Student: How does a binder grip a patch of loops and strands dotted with acidic side chains? That is the problem posed by this bacterial sterol carrier family protein.

The target: MNEVIKTAIHALEEKLPNGFDGSVKFEIENEGSVIVNETGCSESSDEADCTLTADKETFQDIMSGDLNSTAAFMQGKLKVDGDMGMAMRLASILA

The starting helical minibinder: NNMSPKEKAKLEKKLVKLIETLLKAYEEKGDSIEKLEMIFDRKAKRIYDKSPPGEKEEVKEILDEFKEVLIKKLEELKNQ

Computed backbone of the complex, before any changes:
């Protein structure tokens, strides 16, 4: 598991200590994928109800609070595929 | 007062997906059966609480049936 993925998992687990009511895949360009679901967060390429795609810098800025996830989506830095309502609920938790 | 066939199918599909997620967590992450049952119960409670009053009894029956399915499948995996 590369360090970007490991760091992403630790950051997501900190914000989602009891998992997430749904399934969201984070596709981190050129690094890999992580999924959050009811059981927590793990490295996975499985399908999810919502997929978020961005480069590692964009995800790092979102997780640090330096970039609003809605703003990232509006700027084309974050691609959302699937259940948008689920994406919005997750964004609220990560903010 | 009963759920429509469409509402029932939607709930059952959600529960199948949840069971699949929990079985993968057992096999791939080594999560304990106790933890996985607690996760099911927590989601089941949210579904029940949000259900319309006239549908709650049928929703509970479906939730209970799927909990039994989860328990059976986890025990089958444990005994392999």
């Amino acid at each position: 598991m590369n360090e970007v993925i490991k760091t992403a998992i630790h950051a997501l687990e900190e914000k989602l200590p009891n998992g997430f009511d749904g399934s969201v895949k984070f596709e981190i360009e050129n690094e890999g994928s992580v999924i959050v679901n009811e059981t927590g967060c793990s490295e996975s390429s499985d399908e999810a109800d919502c997929t978020l795609t961005a480069d590692k810098e964009t995800f790092q800025d979102i997780m640090s609070g330096d970039l609003n996830s809605t703003a990232a989506f509006m700027q084309g830095k974050l691609k959302v595929d699937g259940d948008m309502g689920m994406a919005m609920r997750l964004a609220s938790i990560l903010a | 007062n009963n759920m429509s066939p469409k509402e029932k199918a939607k709930l059952e599909k959600k529960l199948v997906k949840l069971i699949e997620t929990l079985l993968k967590a057992y096999e791939e992450k080594g999560d304990s059966i106790e933890k996985l049952e607690m996760i099911f119960d927590r989601k089941a409670k949210r579904i029940y609480d949000k259900s319309p009053p006239g549908e709650k009894e049928e929703v509970k029956e479906i939730l209970d049936e799927f909990k039994e399915v989860l328990i059976k499948k986890l025990e089958e995996l444990k005994n392999q």

Tutor: Carboxylates are costly to bury without partners, so both charge and fit deserve attention. All structures and binding changes here are computed, not measured.

Student: In the first round, the binder gets arginine in place of Lys29, which hydrogen-bonds to the target's Thr39, and methionine in place of Asp31, which grazes it. Does that damage the interface?

Tutor: No, predicted binding benefits, and this becomes the running best. Arg29 keeps a hydrogen bond to Thr39 and reaches the target's Ser42, while Met31 packs against Thr39. Longer reach or a greasier contact could be responsible.

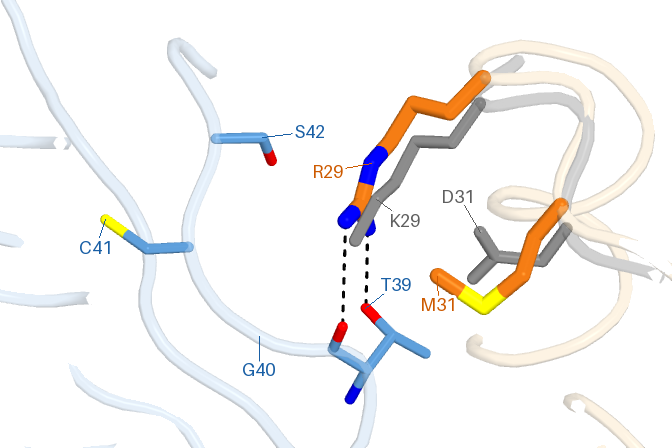
Arg29 and Met31 near target Thr39 and Ser42, with old side chains gray, new ones orange and target residues blue. Throughout, dashed lines are the polar contacts of just the one model drawn; the discussion ignores those that don't recur across predictions.

Student: Next come alanine in place of that Arg29 and histidine in place of Arg46, which pairs with the target's Asp21. Is binding affected?

Tutor: It seems so: predicted binding weakens sharply, and no reliable arrangement emerges. Removing two arginines probably strips polar anchors from both contacting helices.

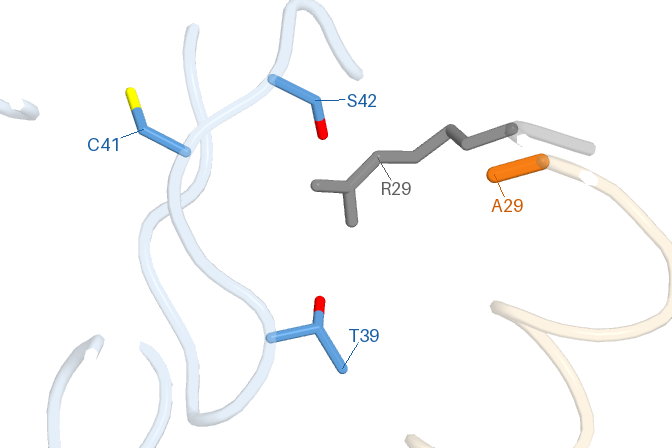
Alanine at binder position 29, with target Thr39, Cys41 and Ser42.

Student: Take lysine in place of Leu22, which brushes target Thr39, arginine in place of Lys24, paired with target Asp46, and leucine in place of Lys43, which bridges target Asp21 and Glu38. Would that beat the running best?

Tutor: Probably not; it is predicted to fall far short, with no dependable placement. Leucine cannot balance two carboxylates, though any of the three mutations may contribute.

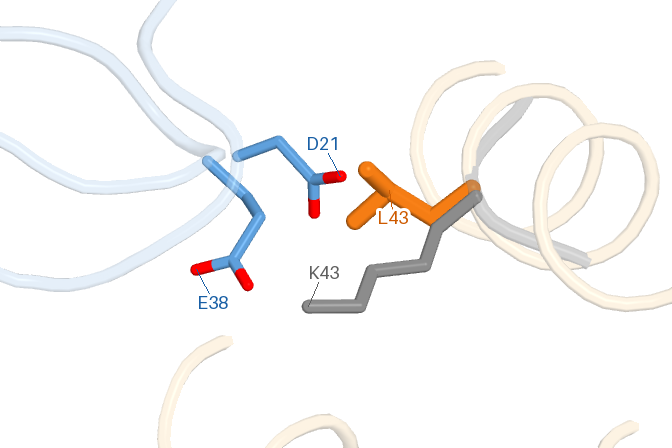
Leucine at binder position 43, overlaid on the earlier pose, with target Asp21 and Glu38.

Student: Does binding survive isoleucine in place of Leu18, which rests on target Glu38, and lysine in place of Arg46, the partner of target Asp21?

Tutor: No, it weakens in the model. Ile18 hardly reaches Glu38, Lys46 finds no stable partner, and the binder's Arg42 loses its hydrogen bond to the backbone of target Asn18. Shape and reach seem to matter even when chemistry is conserved.

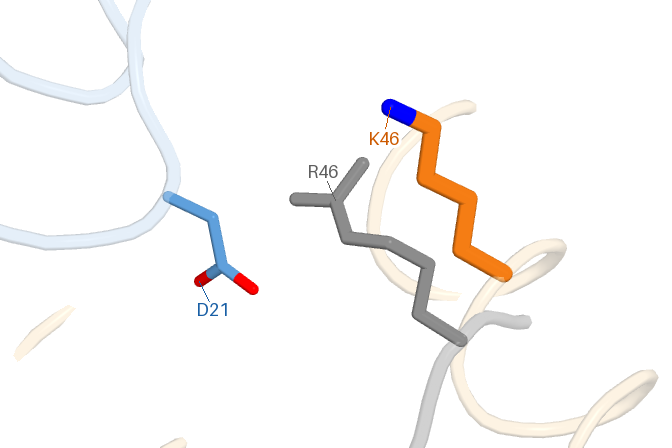
Lysine at binder position 46, with target Asp21.

Student: What do lysine in place of Glu20 and glutamine in place of Glu75 do to affinity? Neither original steadily touches the target.

Tutor: They raise predicted affinity, giving a new running best. Neither replacement makes steady contact, so contacts don't explain it. A less negative binder may suit this acidic surface.

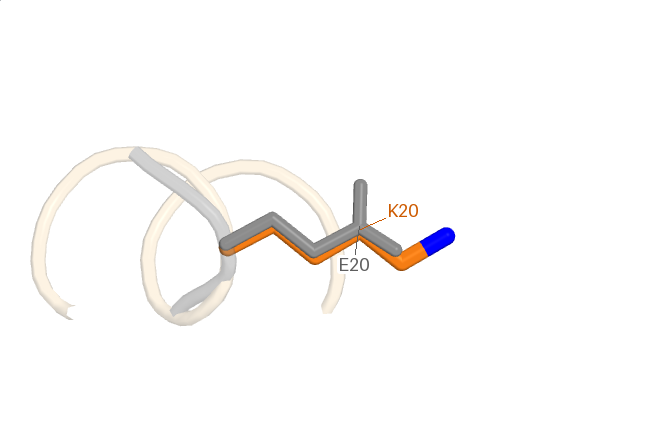
Lysine at binder position 20, with no target residue close enough to draw.

Student: Leu22 skims target Thr39, and Ala25 sits against it. Do tyrosine in place of Leu22 and isoleucine in place of Ala25 harm the interface?

Tutor: Yes, predicted binding suffers badly, and the binder's position becomes uncertain. The extra bulk may keep the first helix from settling over Thr39.

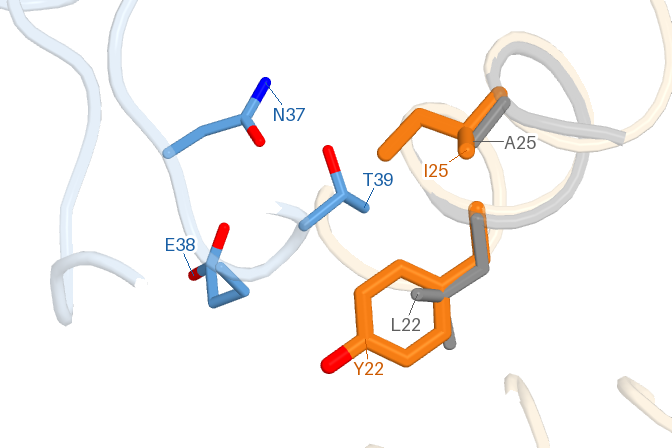
Tyr22 and Ile25, overlaid on the earlier pose, with target Asn37, Glu38 and Thr39.

Student: Lys17 forms a salt bridge with target Asp49, and Leu18 lies on target Glu38. Do asparagine in place of Lys17 and histidine in place of Leu18 affect binding?

Tutor: Apparently: modelled binding weakens. His18 still lies on Glu38, but Asn17 has no lasting contact, and the binder's Lys43 stops packing against Glu38. The missing salt bridge is a plausible cause.

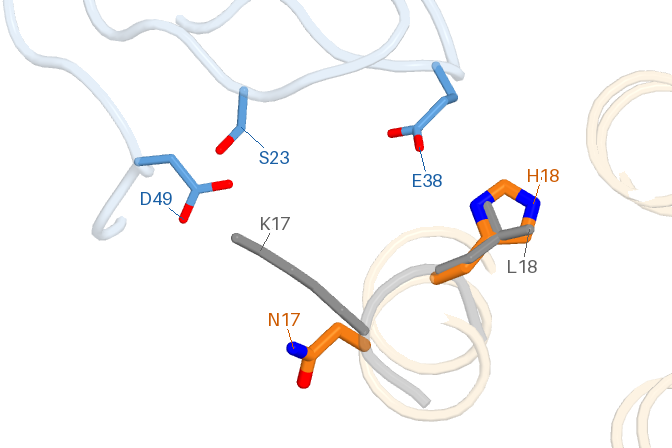
Asn17 and His18, with target Ser23, Glu38 and Asp49.

Student: Would arginine in place of that same Lys17, with histidine in place of Met31, which covers target Thr39, beat the running best?

Tutor: Probably not; the prediction is far poorer. Arg17 bridges both Glu38 and Asp49 on the target, yet His31 only grazes Thr39. Losing methionine's flexible, nonpolar cover may outweigh the added bridge, or arginine may itself fit poorly.

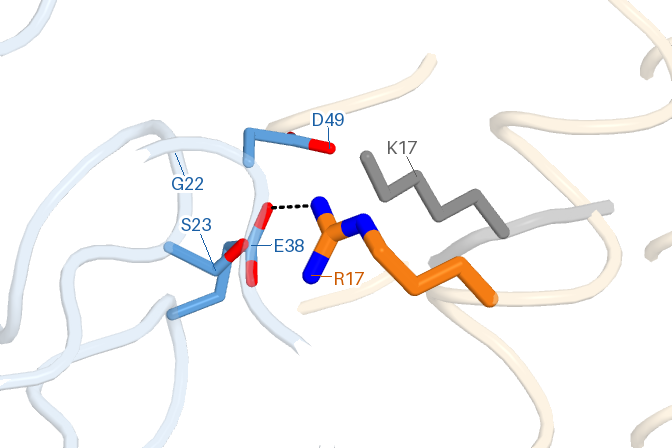
Arginine at binder position 17, with target Gly22, Ser23, Glu38 and Asp49.

Student: Glu28 lies near the target's like-charged Asp46, Arg42 holds target Asn18, and Arg46 pairs with target Asp21. Does binding survive alanine in place of Glu28, lysine in place of Arg42 and glutamate in place of Arg46?

Tutor: No, it is predicted to weaken greatly. Ala28 and Glu46 make no steady contact, Lys42 scarcely meets Asn18, and the binder's Lys43 loses hold of target Glu38. Reversing the charge facing Asp21 probably outweighs any relief at position 28.

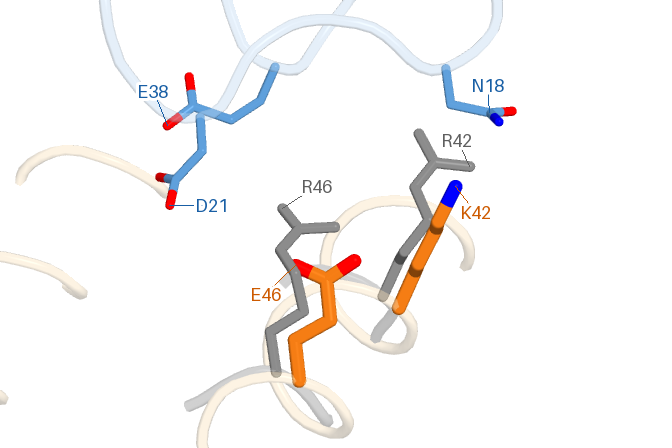
Lys42 and Glu46, with target Asn18, Asp21 and Glu38.

Student: What happens to affinity with arginine in place of Lys24, methionine in place of Ile39 and proline in place of Lys43? The originals meet target Asp46, Glu38 with Thr39, and Asp21 with Glu38, respectively.

Tutor: Computed affinity drops steeply, with no convincing docked structure. Proline removes a charge and tends to break helices, making it the leading suspect of the three.

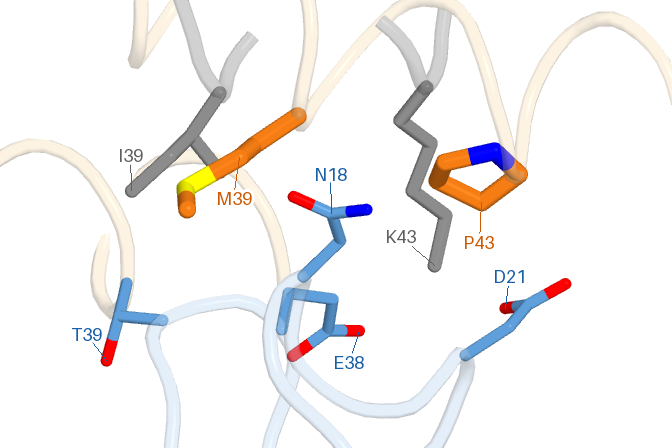
Met39 and Pro43, with target Asn18, Asp21, Glu38 and Thr39.

Student: Do serine in place of Lys17 and serine in place of Lys24 damage the interface? Those lysines pair with target Asp49 and Asp46.

Tutor: Yes, binding is expected to suffer. Neither serine keeps a contact, and the binder's Lys43 no longer packs against target Glu38. Serine seems too short, and lacks the charge to hold those aspartates.

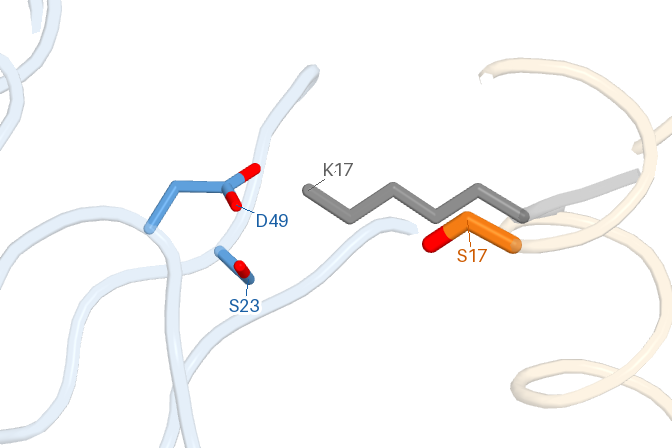
Serine at binder position 17, with target Ser23 and Asp49.

Student: At the same two salt bridges, do glutamate in place of Lys17 and leucine in place of Lys24 affect binding?

Tutor: They seem to: predicted binding weakens greatly. Glu17 has no stable partner, Leu24 just brushes target Asp46, and Lys43 again loses its packing. An acid facing Asp49 may add repulsion, which would explain a larger loss than with serines.

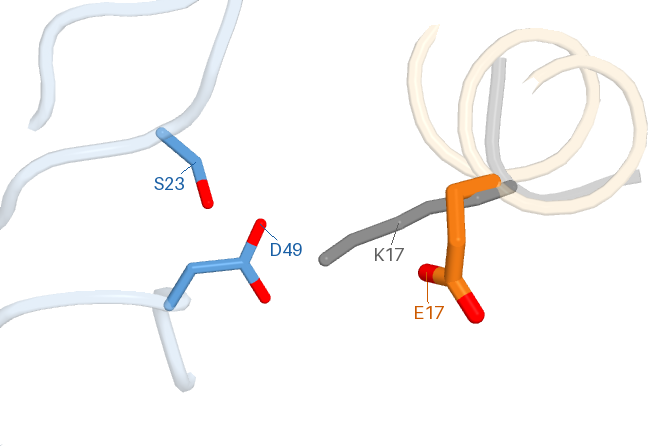
Glutamate at binder position 17, with target Ser23 and Asp49.

Student: Would isoleucine in place of Leu18, against target Glu38, and leucine in place of Ala25, against target Thr39, outdo the running best?

Tutor: Probably not; the model puts it far behind and cannot place it reliably. Ile18 appeared earlier with a milder loss, so suspicion falls on crowding at position 25, where both enlargements accompany large losses.

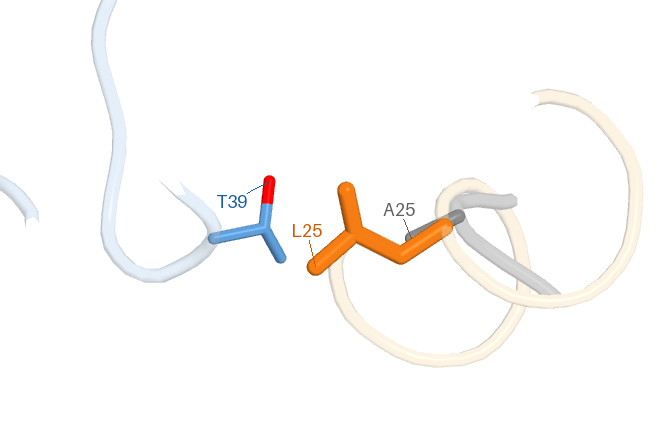
Leucine at binder position 25, overlaid on the earlier pose, with target Thr39.

Student: Does binding survive lysine in place of Glu28, near target Asp46, and tyrosine in place of Arg29, which holds target Thr39 and Ser42?

Tutor: No, predicted binding falls a long way. Lys28 gains a salt bridge to Asp46 and Tyr29 hydrogen-bonds to Ser42, but the bond to Thr39 disappears. That bond may be worth more than the new ones.

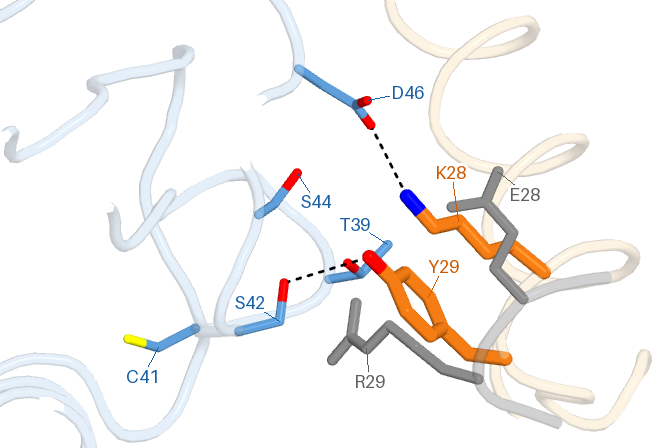
Lys28 and Tyr29, with target Thr39, Ser42 and Asp46.

Student: What about affinity with methionine in place of that Glu28 and tyrosine in place of Lys43, which bridges target Asp21 and Glu38?

Tutor: It falls in the prediction. Met28 has no steady partner, and Tyr43 rests on Glu38 without balancing its charge. The binder's Ala25, Arg42 and Arg46 also lose interactions, suggesting that Lys43 helps seat the whole interface.

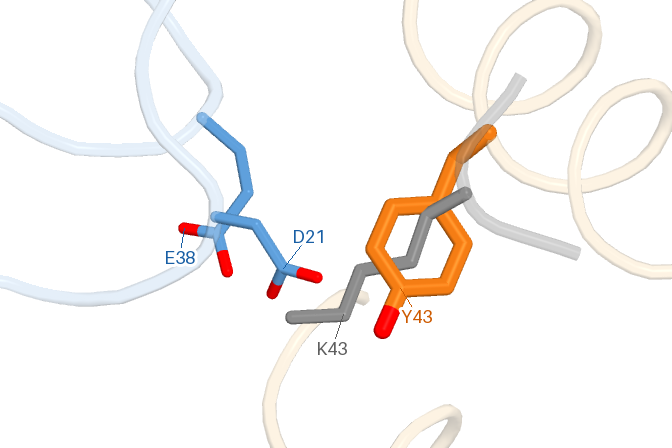
Tyrosine at binder position 43, with target Asp21 and Glu38.

Student: Consider serine in place of Asn1, asparagine in place of Arg42 and alanine in place of Leu70. Of the originals, only Arg42 steadily touches the target, at Asn18. Is the interface damaged?

Tutor: No, predicted binding benefits, and this becomes the running best. None of the new residues makes steady contact, so the gain is unexplained, but the hold on Asn18 appears dispensable.

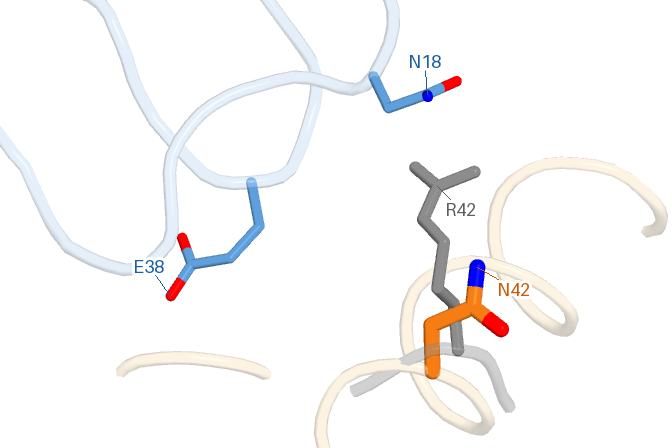
Asparagine at binder position 42, with target Asn18 and Glu38.

Student: Which design is best overall, and what does this target want?

Tutor: That last one, predicted to bind far better than the start, with a confidently modelled interface. It carries Ser1, Lys20, Arg29, Met31, Asn42, Ala70 and Gln75.

Its sequence: SNMSPKEKAKLEKKLVKLIKTLLKAYEERGMSIEKLEMIFDNKAKRIYDKSPPGEKEEVKEILDEFKEVAIKKLQELKNQ

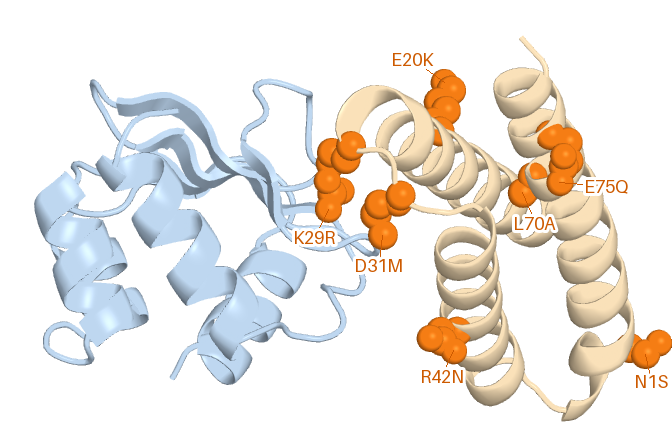
The final complex, with the target pale blue, the binder pale orange and side chains changed from the start as orange spheres.

Tutor: The predictions favor long, positive binder side chains facing the target's acids: Lys17 at Asp49, Lys24 at Asp46, Lys43 between Asp21 and Glu38, and Arg46 at Asp21. Around target Thr39, they favor hydrogen bonds from Arg29, a small Ala25 and nonpolar cover from Met31 and Ile39, with binder Leu18 and Thr21 resting on target Glu38 and Asn37.

Mutations always came in groups, so individual roles remain inferences. Still, the predictions argue against removing or reversing those charges, adding bulk at position 25, putting proline in a contacting helix, or gaining a salt bridge at the expense of contact with Thr39.